Client: The target is a type II toxin-antitoxin system RelE/ParE family toxin from Rhodobacterales.

Target sequence: MAEWRLTAGSRADLRDIWAYSYDQWGEARASSYLSELEERFERLARLPFRDWGDIRPGLRSSRAERHVVFWQFDAEGVPAIAAILHERMNFLDHLKQRMGPTPE

Starting nanobody, numbered sequentially: DVQLVESGGGLVQPGGSLRLSCAASESISGIIALAWYRQGPGEQRELVAVIVRERITIYADSVKGRFTISRDNAKNMVYLLMSNLRPEDTAVYYCNRNRDAPWGQGTQVTVSS

Folding the sequences together gives this model.
């Protein structure tokens, strides 16, 4: 039973975080950092969140270490992680580019 | 010390597939990350894939979409499923928990017509 899931965008974000962390701290610490992010992913439904409904209905963000995890419940009630952005990024620019309301 | 023994290498034609196995001498369930590396002739050893805990996988750009890392903690195994192999994938492949841990003998993969 999945407690969370990644999207193509958040999988790419994790790869970028790994690459940066690897270059700065080396392999062992990069792996530990990703493990800490995963522990937060496991608790998204229970963690405090900020509402981003103006960008996409149901979109939330939760802090995870030095990153902010953007997520929403999918149709099965599972947190789907849409983006993982560094806390110093311009969230509005990145979110509007990736996940603004989708025209039907 | 956990000993990791690689196997499953061999000679394969371009476009072919192989599955590499890595058998651990002790439980791996407590090891945060396990990875596959490779070293081609005259080259430095490079990271190919890493699995963090059970669900986060990271791949080198050169193998993304073609290789899949997995682990089976109950069997103390790590796997690398390689598909659509290319001559540049020719290398000795190593399984390890990080670059600083003792290396095994590796398993040779040769992709040639």
């Amino acid at each position: 039973m999945a407690e969370w899931r990644l999207t193509a965008g958040s999988r790419a974000d994790l790869r970028d975080i790994w690459a940066y962390s690897y270059d700065q701290w080396g392999e062992a610490r990069a792996s530990s950092y990703l493990s800490e992010l995963e522990e937060r992913f496991e608790r998204l439904a229970r963690l405090p969140f900020r509402d981003w409904g103006d960008i996409r209905p149901g979109l939330r963000s939760s802090r995870a270490e030095r990153h902010v995890v953007f997520w929403q419940f999918d149709a099965e009630g599972v947190p789907a992680i849409a983006a993982i952005l560094h806390e110093r990024m311009n969230f509005l620019d990145h979110l509007k580019q990736r996940m603004g309301p989708t025209p039907e | 010390d956990v000993q990791l023994v690689e196997s499953g290498g061999g000679l394969v034609q371009p476009g072919g597939s192989l599955r590499l196995s890595c058998a651990a001498s002790e439980s791996i369930s407590g090891i945060i990350a396990l990875a596959w590396y490779r070293q081609g002739p005259g080259e430095q050893r490079e990271l190919v894939a890493v699995i963090v805990r059970e669900r986060i996988t990271i791949y080198a750009d050169s193998v993304k979409g073609r290789f899949t890392i997995s682990r089976d903690n109950a069997k103390n195994m790590v796997y690398l499923l390689m598909s659509n192999l290319r001559p540049e994938d020719t290398a000795v492949y190593y399984c390890n928990r990080n670059r600083d841990a003792p290396w095994g003998q590796g398993t040779q993969v040769t992709v040639s017509s």

Consultant: Every structure and change in binding here is predicted, not measured.

Client: After the binder edits I58L/Y59W, does binding go down?

Consultant: Yes, it is predicted to fall. In CDR2, Leu58 keeps the target's Arg15 and Trp18 but trades Leu34 for Leu14. Trp59 rests against the target's Arg11, whereas Tyr59 only grazed Arg15. New hydrogen bonds form nearby, so the contacts don't readily explain the decline. The starting design remains the reference.

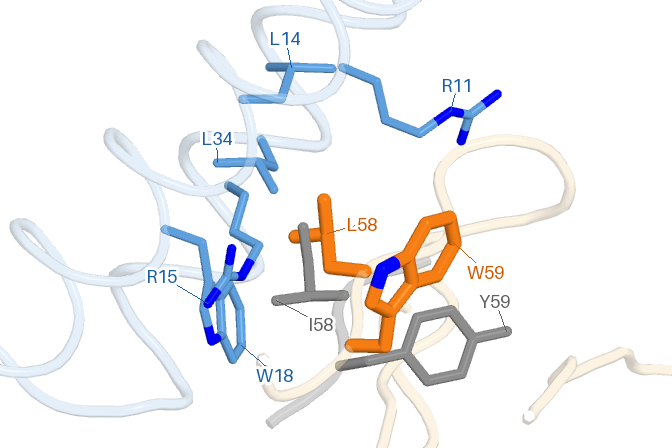
I58L/Y59W near target Arg11, Leu14, Arg15, Trp18 and Leu34, with old side chains gray, new ones orange and target residues blue. Throughout, dashed lines are the polar contacts of just the one model drawn; only those that persist from model to model count as bonds in the text.

Client: State whether I32H/R55F is favourable or unfavourable.

Consultant: Strongly unfavourable, as modelled, with no reliable pose. Ile32 in CDR1 only brushed the target. Arg55 in CDR2 lay against the target's Trp4 and hydrogen-bonded to its backbone, a bond that a phenylalanine side chain cannot make. Either edit could be responsible.

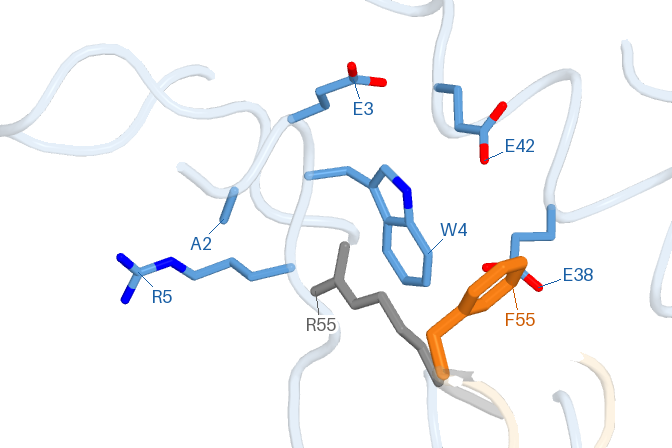
R55F laid onto the earlier pose, near target Glu3, Trp4 and Arg5.

Client: Can I order I32H/R99I without worrying about losing binding?

Consultant: No, expect a large drop, and the placement is again uncertain. Isoleucine cannot reproduce the hydrogen bond from Arg99 in CDR3 to the target's Tyr22. Having appeared in both mutants, I32H is also suspect, though it isn't isolated.

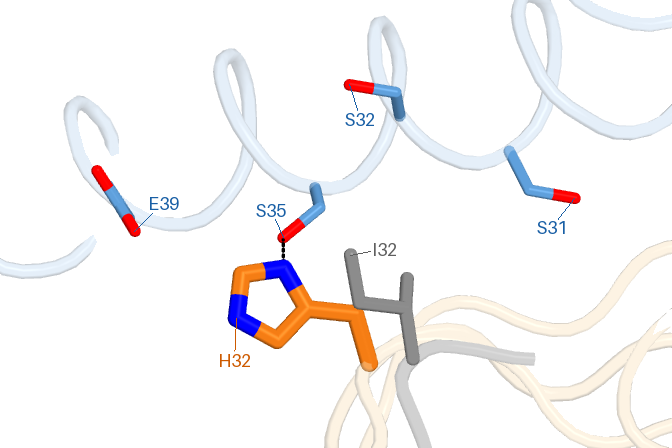
I32H near target Ser31, Ser32, Ser35 and Glu39.

Client: Should I prioritize A33S/V52I?

Consultant: Yes, predicted binding rises, and this becomes the reference. In CDR1, Ala33 hardly reached the target's Ser31, whereas the Ser33 hydroxyl hydrogen-bonds to it. In CDR2, Ile52 gives up Val52's contact with that serine but keeps the target's Leu34 and Ser35. These modest enlargements may fit the helix better, even though the binder's Arg53 loses its salt bridge to Glu38.

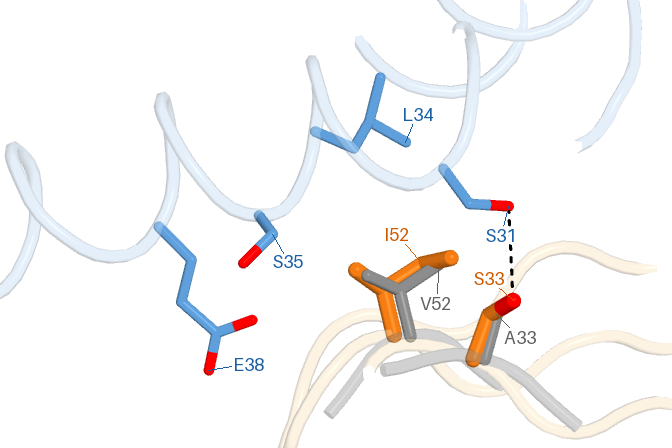
A33S/V52I beside target Ser31, Leu34, Ser35 and Glu38.

Client: Does binding fall with I58T/Y59G?

Consultant: Yes, steeply in the prediction, and no convincing complex emerges. Ile58 covered the target's Arg15, Trp18 and Leu34. Threonine offers this largely greasy patch less nonpolar surface, and glycine at 59 may loosen the binder's strand.

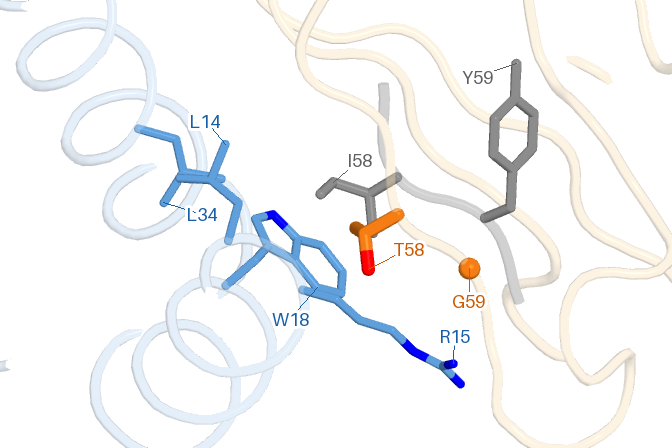
I58T/Y59G near target Leu14, Arg15, Trp18 and Leu34.

Client: Is S33L/R53N favourable or unfavourable?

Consultant: Very unfavourable by prediction, and the binder docks differently. Leu33 replaces the hydrogen bond to the target's Ser31 with packing against Trp18, Ser31 and Leu34. Arg53 in CDR2 paired with the target's Glu39 and Glu42, but neutral Asn53 sits by Leu6 and Arg11. Lost charge pairing or added bulk could drive the shift.

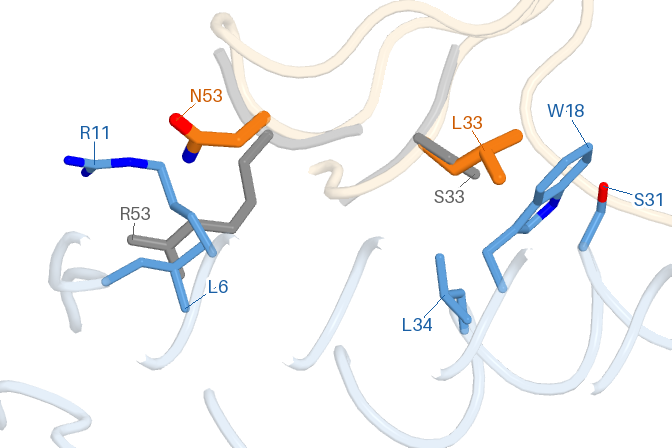
S33L/R53N with the old binder laid onto the new pose, near target Leu6, Arg11, Trp18, Ser31 and Leu34.

Client: Can I order E54R/R99H without risking binding?

Consultant: Yes, binding is expected to improve, so both edits enter the reference. The contacts say little about why. CDR2 position 54 skims the target's Glu38 before and after, position 99 keeps a backbone hydrogen bond to Glu27, and the binder's Ile32 settles against Ser31. Replacing a negative charge with a positive one beside an acidic surface plausibly helps.

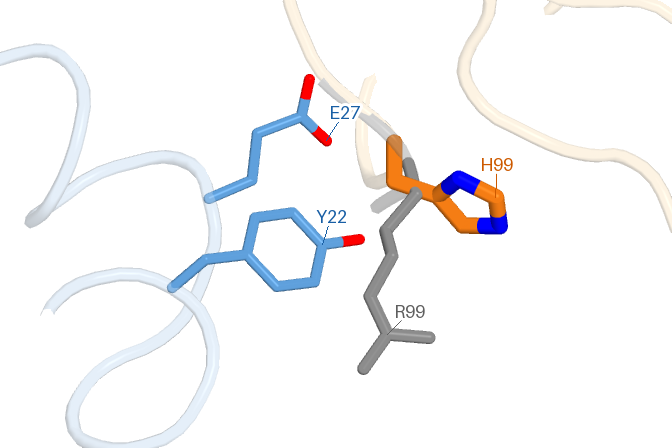
R99H near target Tyr22 and Glu27.

Client: Does V50Y/D100N deserve priority?

Consultant: No, computed binding falls. Tyr50 in CDR2 keeps valine's contact with the target's Trp18 and reaches Glu27, adding packing and a hydrogen bond. CDR3 position 100 has no lasting contact either way. The binder's backbone gains hydrogen bonds to Glu38 while its Ile32 leaves Ser31, so the cause is unclear.

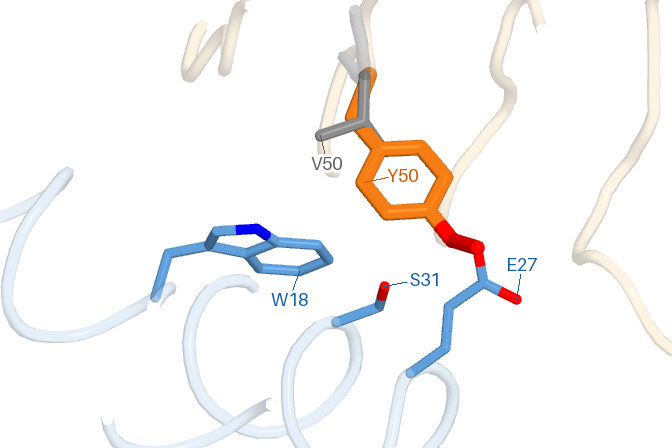
V50Y beside target Trp18, Glu27 and Ser31.

Client: With V50Y/H99R, does binding go down?

Consultant: Yes, a decline is predicted. Here Tyr50 touches the target's Glu27 but leaves Trp18. Arg99 bonds to Tyr22 and also presses on Glu27, while the binder's framework Tyr37 loses its packing there. The binder's Ile32 and Ser33 both let go of Ser31. The larger side chains may be competing for room.

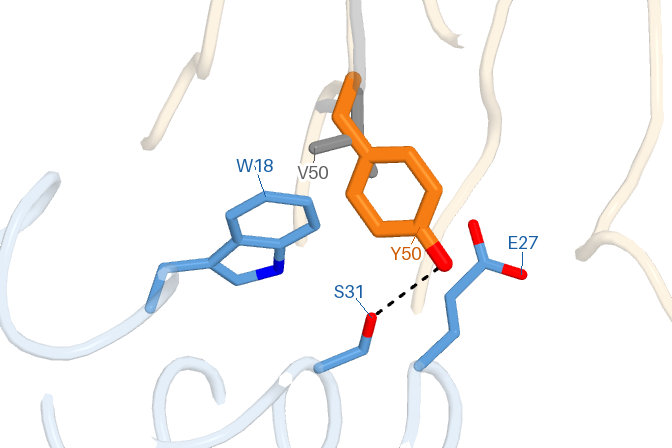
V50Y near target Trp18, Glu27 and Ser31.

Client: State whether I31G/V50Y is favourable or unfavourable.

Consultant: Favourable, as modelled, and it becomes the reference. Tyr50 now spans the target's Trp18, Glu27 and Ser31, and the binder's backbone at 54 and 56 bonds to Glu38. The binder's Ile32 and Ser33 lose Ser31, and its Asp61 loses a salt bridge to Arg15. Binder position 31 makes no stable contact before or after, but glycine may let CDR1 accommodate the tyrosine. Evidently V50Y's outcome depends on its companion edit.

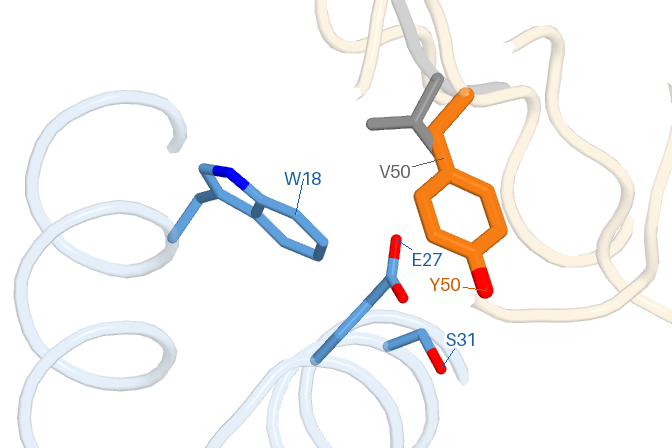
V50Y with target Trp18, Glu27 and Ser31.

Client: Is R53T/I56V safe to order?

Consultant: No, predicted binding drops sharply, with no dependable pose. Arg53 lay along the target's Ser35, Glu38 and Glu39 and paired with Glu42, while Ile56 in CDR2 nestled against Leu14, Glu38 and Phe41. Both replacements are shorter, and threonine has no charge to offer the glutamates.

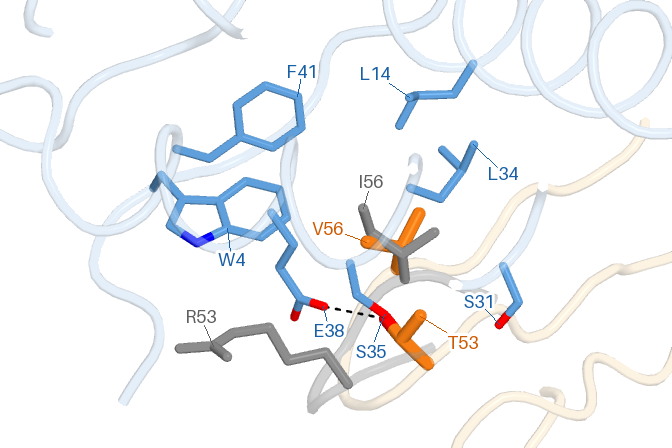
R53T/I56V near target Leu14, Ser35, Glu38 and Phe41.

Client: Should I prioritize R53G/N98Y?

Consultant: No, the expected loss is large. Gly53 has only a backbone hydrogen bond to the target's Ser35, with arginine's packing and salt bridge gone. In CDR3, Tyr98 leans on the target's Glu27, which Asn98 scarcely met, but the binder's Tyr37 stops packing there. The binder's Ile56 also trades Phe41 for Leu34. Leaving the acidic patch uncovered probably contributes.

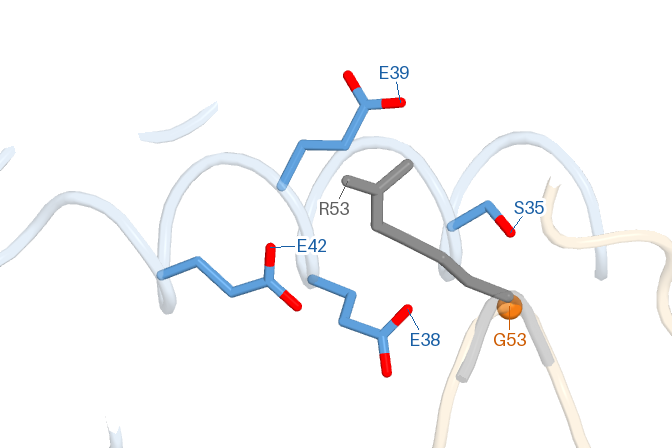
R53G beside target Ser35, Glu38, Glu39 and Glu42.

Client: Does Y50N/H99W lower binding?

Consultant: Yes, according to the prediction. Asn50 hydrogen-bonds to the target's Ser31 but gives up the ring's packing across Trp18, Glu27 and Ser31. Trp99 just grazes Glu27, without the backbone bond His99 had. A small polar contact may be a poor substitute for broad coverage, though either edit could matter.

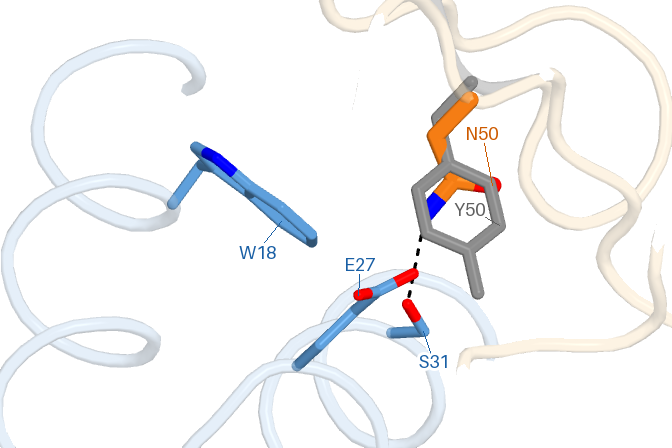
Y50N near target Trp18, Glu27 and Ser31.

Client: Is I52L/I56V favourable or unfavourable?

Consultant: Markedly unfavourable in the model. Leu52 keeps the target's Leu34 but loses Ser31 and Ser35, and Val56 no longer reaches Phe41. The binder's unchanged Arg53 also comes away from Glu38, Glu39 and Glu42. This suggests that side-chain shape, beyond hydrophobicity alone, helps seat CDR2.

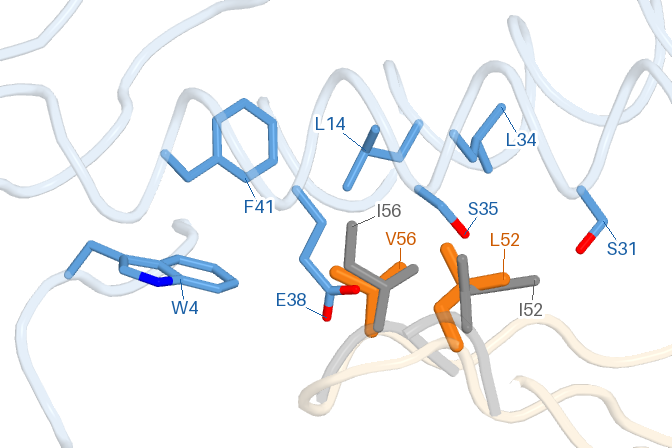
I52L/I56V near target Ser31, Leu34, Ser35 and Phe41.

Client: Can I order R55Y/N98Q without losing binding?

Consultant: No, a large fall is predicted, and the docking is unresolved. Asn98 had little contact to lose at the target's Glu27. Tyrosine could pack against the target's Trp4 but may not reproduce Arg55's bond to that loop's backbone. That makes R55Y the likelier cause, without proving it.

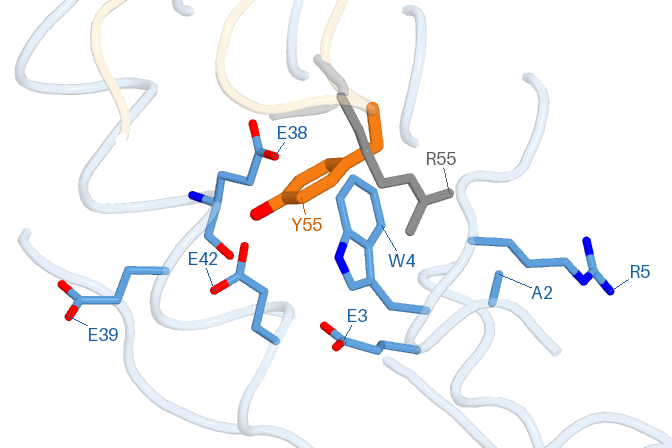
R55Y laid onto the earlier pose, near target Glu3, Trp4 and Glu38.

Client: Should R55M/I56V be a priority?

Consultant: No, modelled binding is much weaker. Met55 preserves the packing on the target's Trp4 and the backbone bond to Glu38, but lacks arginine's charge and its hydrogen bond to Trp4. Val56 again misses the target's Phe41. Both small losses may count.

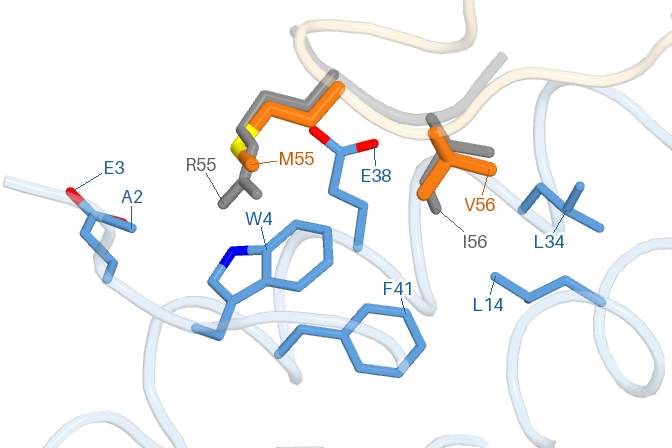
R55M/I56V beside target Trp4, Leu14, Glu38 and Phe41.

Client: After R55G/I58D, does binding go down?

Consultant: Yes, heavily by prediction, with no credible placement. Glycine removes the side chain that held the target's Trp4. Aspartate puts a charge where Ile58 met the target's Trp18 and Leu34, and burying charge against nonpolar groups is usually costly.

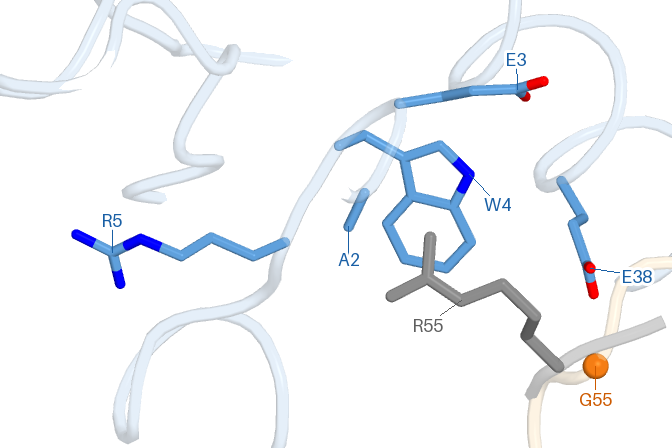
R55G laid onto the earlier pose, near target Glu3, Trp4 and Glu38.

Client: State whether I52T/I56P is favourable or unfavourable.

Consultant: It is predicted to be highly unfavourable, and the pose is uncertain. Threonine keeps Ile52's branching but offers the target's Leu34 less nonpolar surface. Proline lacks Ile56's reach toward Leu14 and Phe41, and has no backbone NH to donate to Glu38, so it may disrupt CDR2.

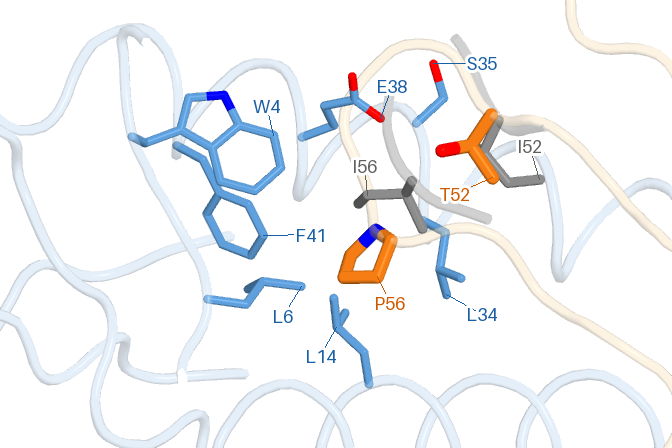
I52T/I56P laid onto the earlier pose, near target Leu14, Leu34, Glu38 and Phe41.

Client: Can I safely order Y50W/R54N?

Consultant: No, expect a steep drop, with no trustworthy pose. Tryptophan may be too bulky for Tyr50's place among the target's Trp18, Glu27 and Ser31. In the current reference, Arg54 forms salt bridges with the target's Glu3 and Glu42, which neutral asparagine cannot replace.

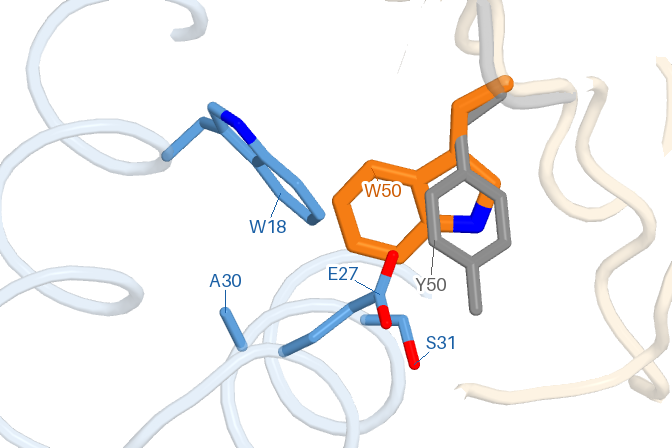
Y50W laid onto the earlier pose, near target Trp18, Glu27, Ala30 and Ser31.

Client: Which design comes out best overall?

Consultant: The reference carrying I31G/A33S/V50Y/V52I/E54R/R99H. It is predicted to bind far better than the start, with a confidently modelled interface.

Final sequence: DVQLVESGGGLVQPGGSLRLSCAASESISGGISLAWYRQGPGEQRELVAYIIRRRITIYADSVKGRFTISRDNAKNMVYLLMSNLRPEDTAVYYCNRNHDAPWGQGTQVTVSS

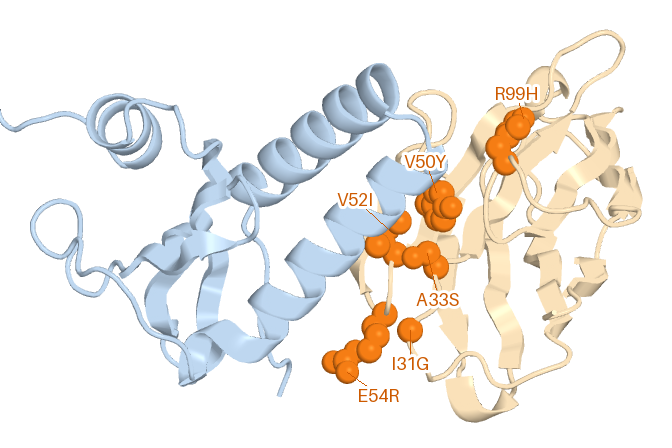
The final complex, with the target pale blue, the binder pale orange and side chains that differ from the start as orange spheres.

Client: What does this target want from a binder?

Consultant: The predictions favor an interface carried by CDR2. Arginines at binder positions 53 and 54 meet the acidic patch around the target's Glu3, Glu38, Glu39 and Glu42, while Arg55 supplies packing and a hydrogen bond at Trp4. Isoleucines at 52, 56 and 58 cover the helical surface formed by the target's Leu14, Trp18, Leu34 and Phe41. The binder's Tyr50 spans Trp18, Glu27 and Ser31, but is favored only in the mutant that also has Gly31. Around the edge, the binder's Leu47 rests on Trp18, and its Tyr37 and the backbone of His99 hold Glu27.

The predictions argue against neutralizing those arginines, shortening or reshaping those isoleucines, and putting charge or proline on the nonpolar patch. Extra contacts alone don't ensure a predicted gain, and because the edits came in pairs, each single-position preference remains an inference.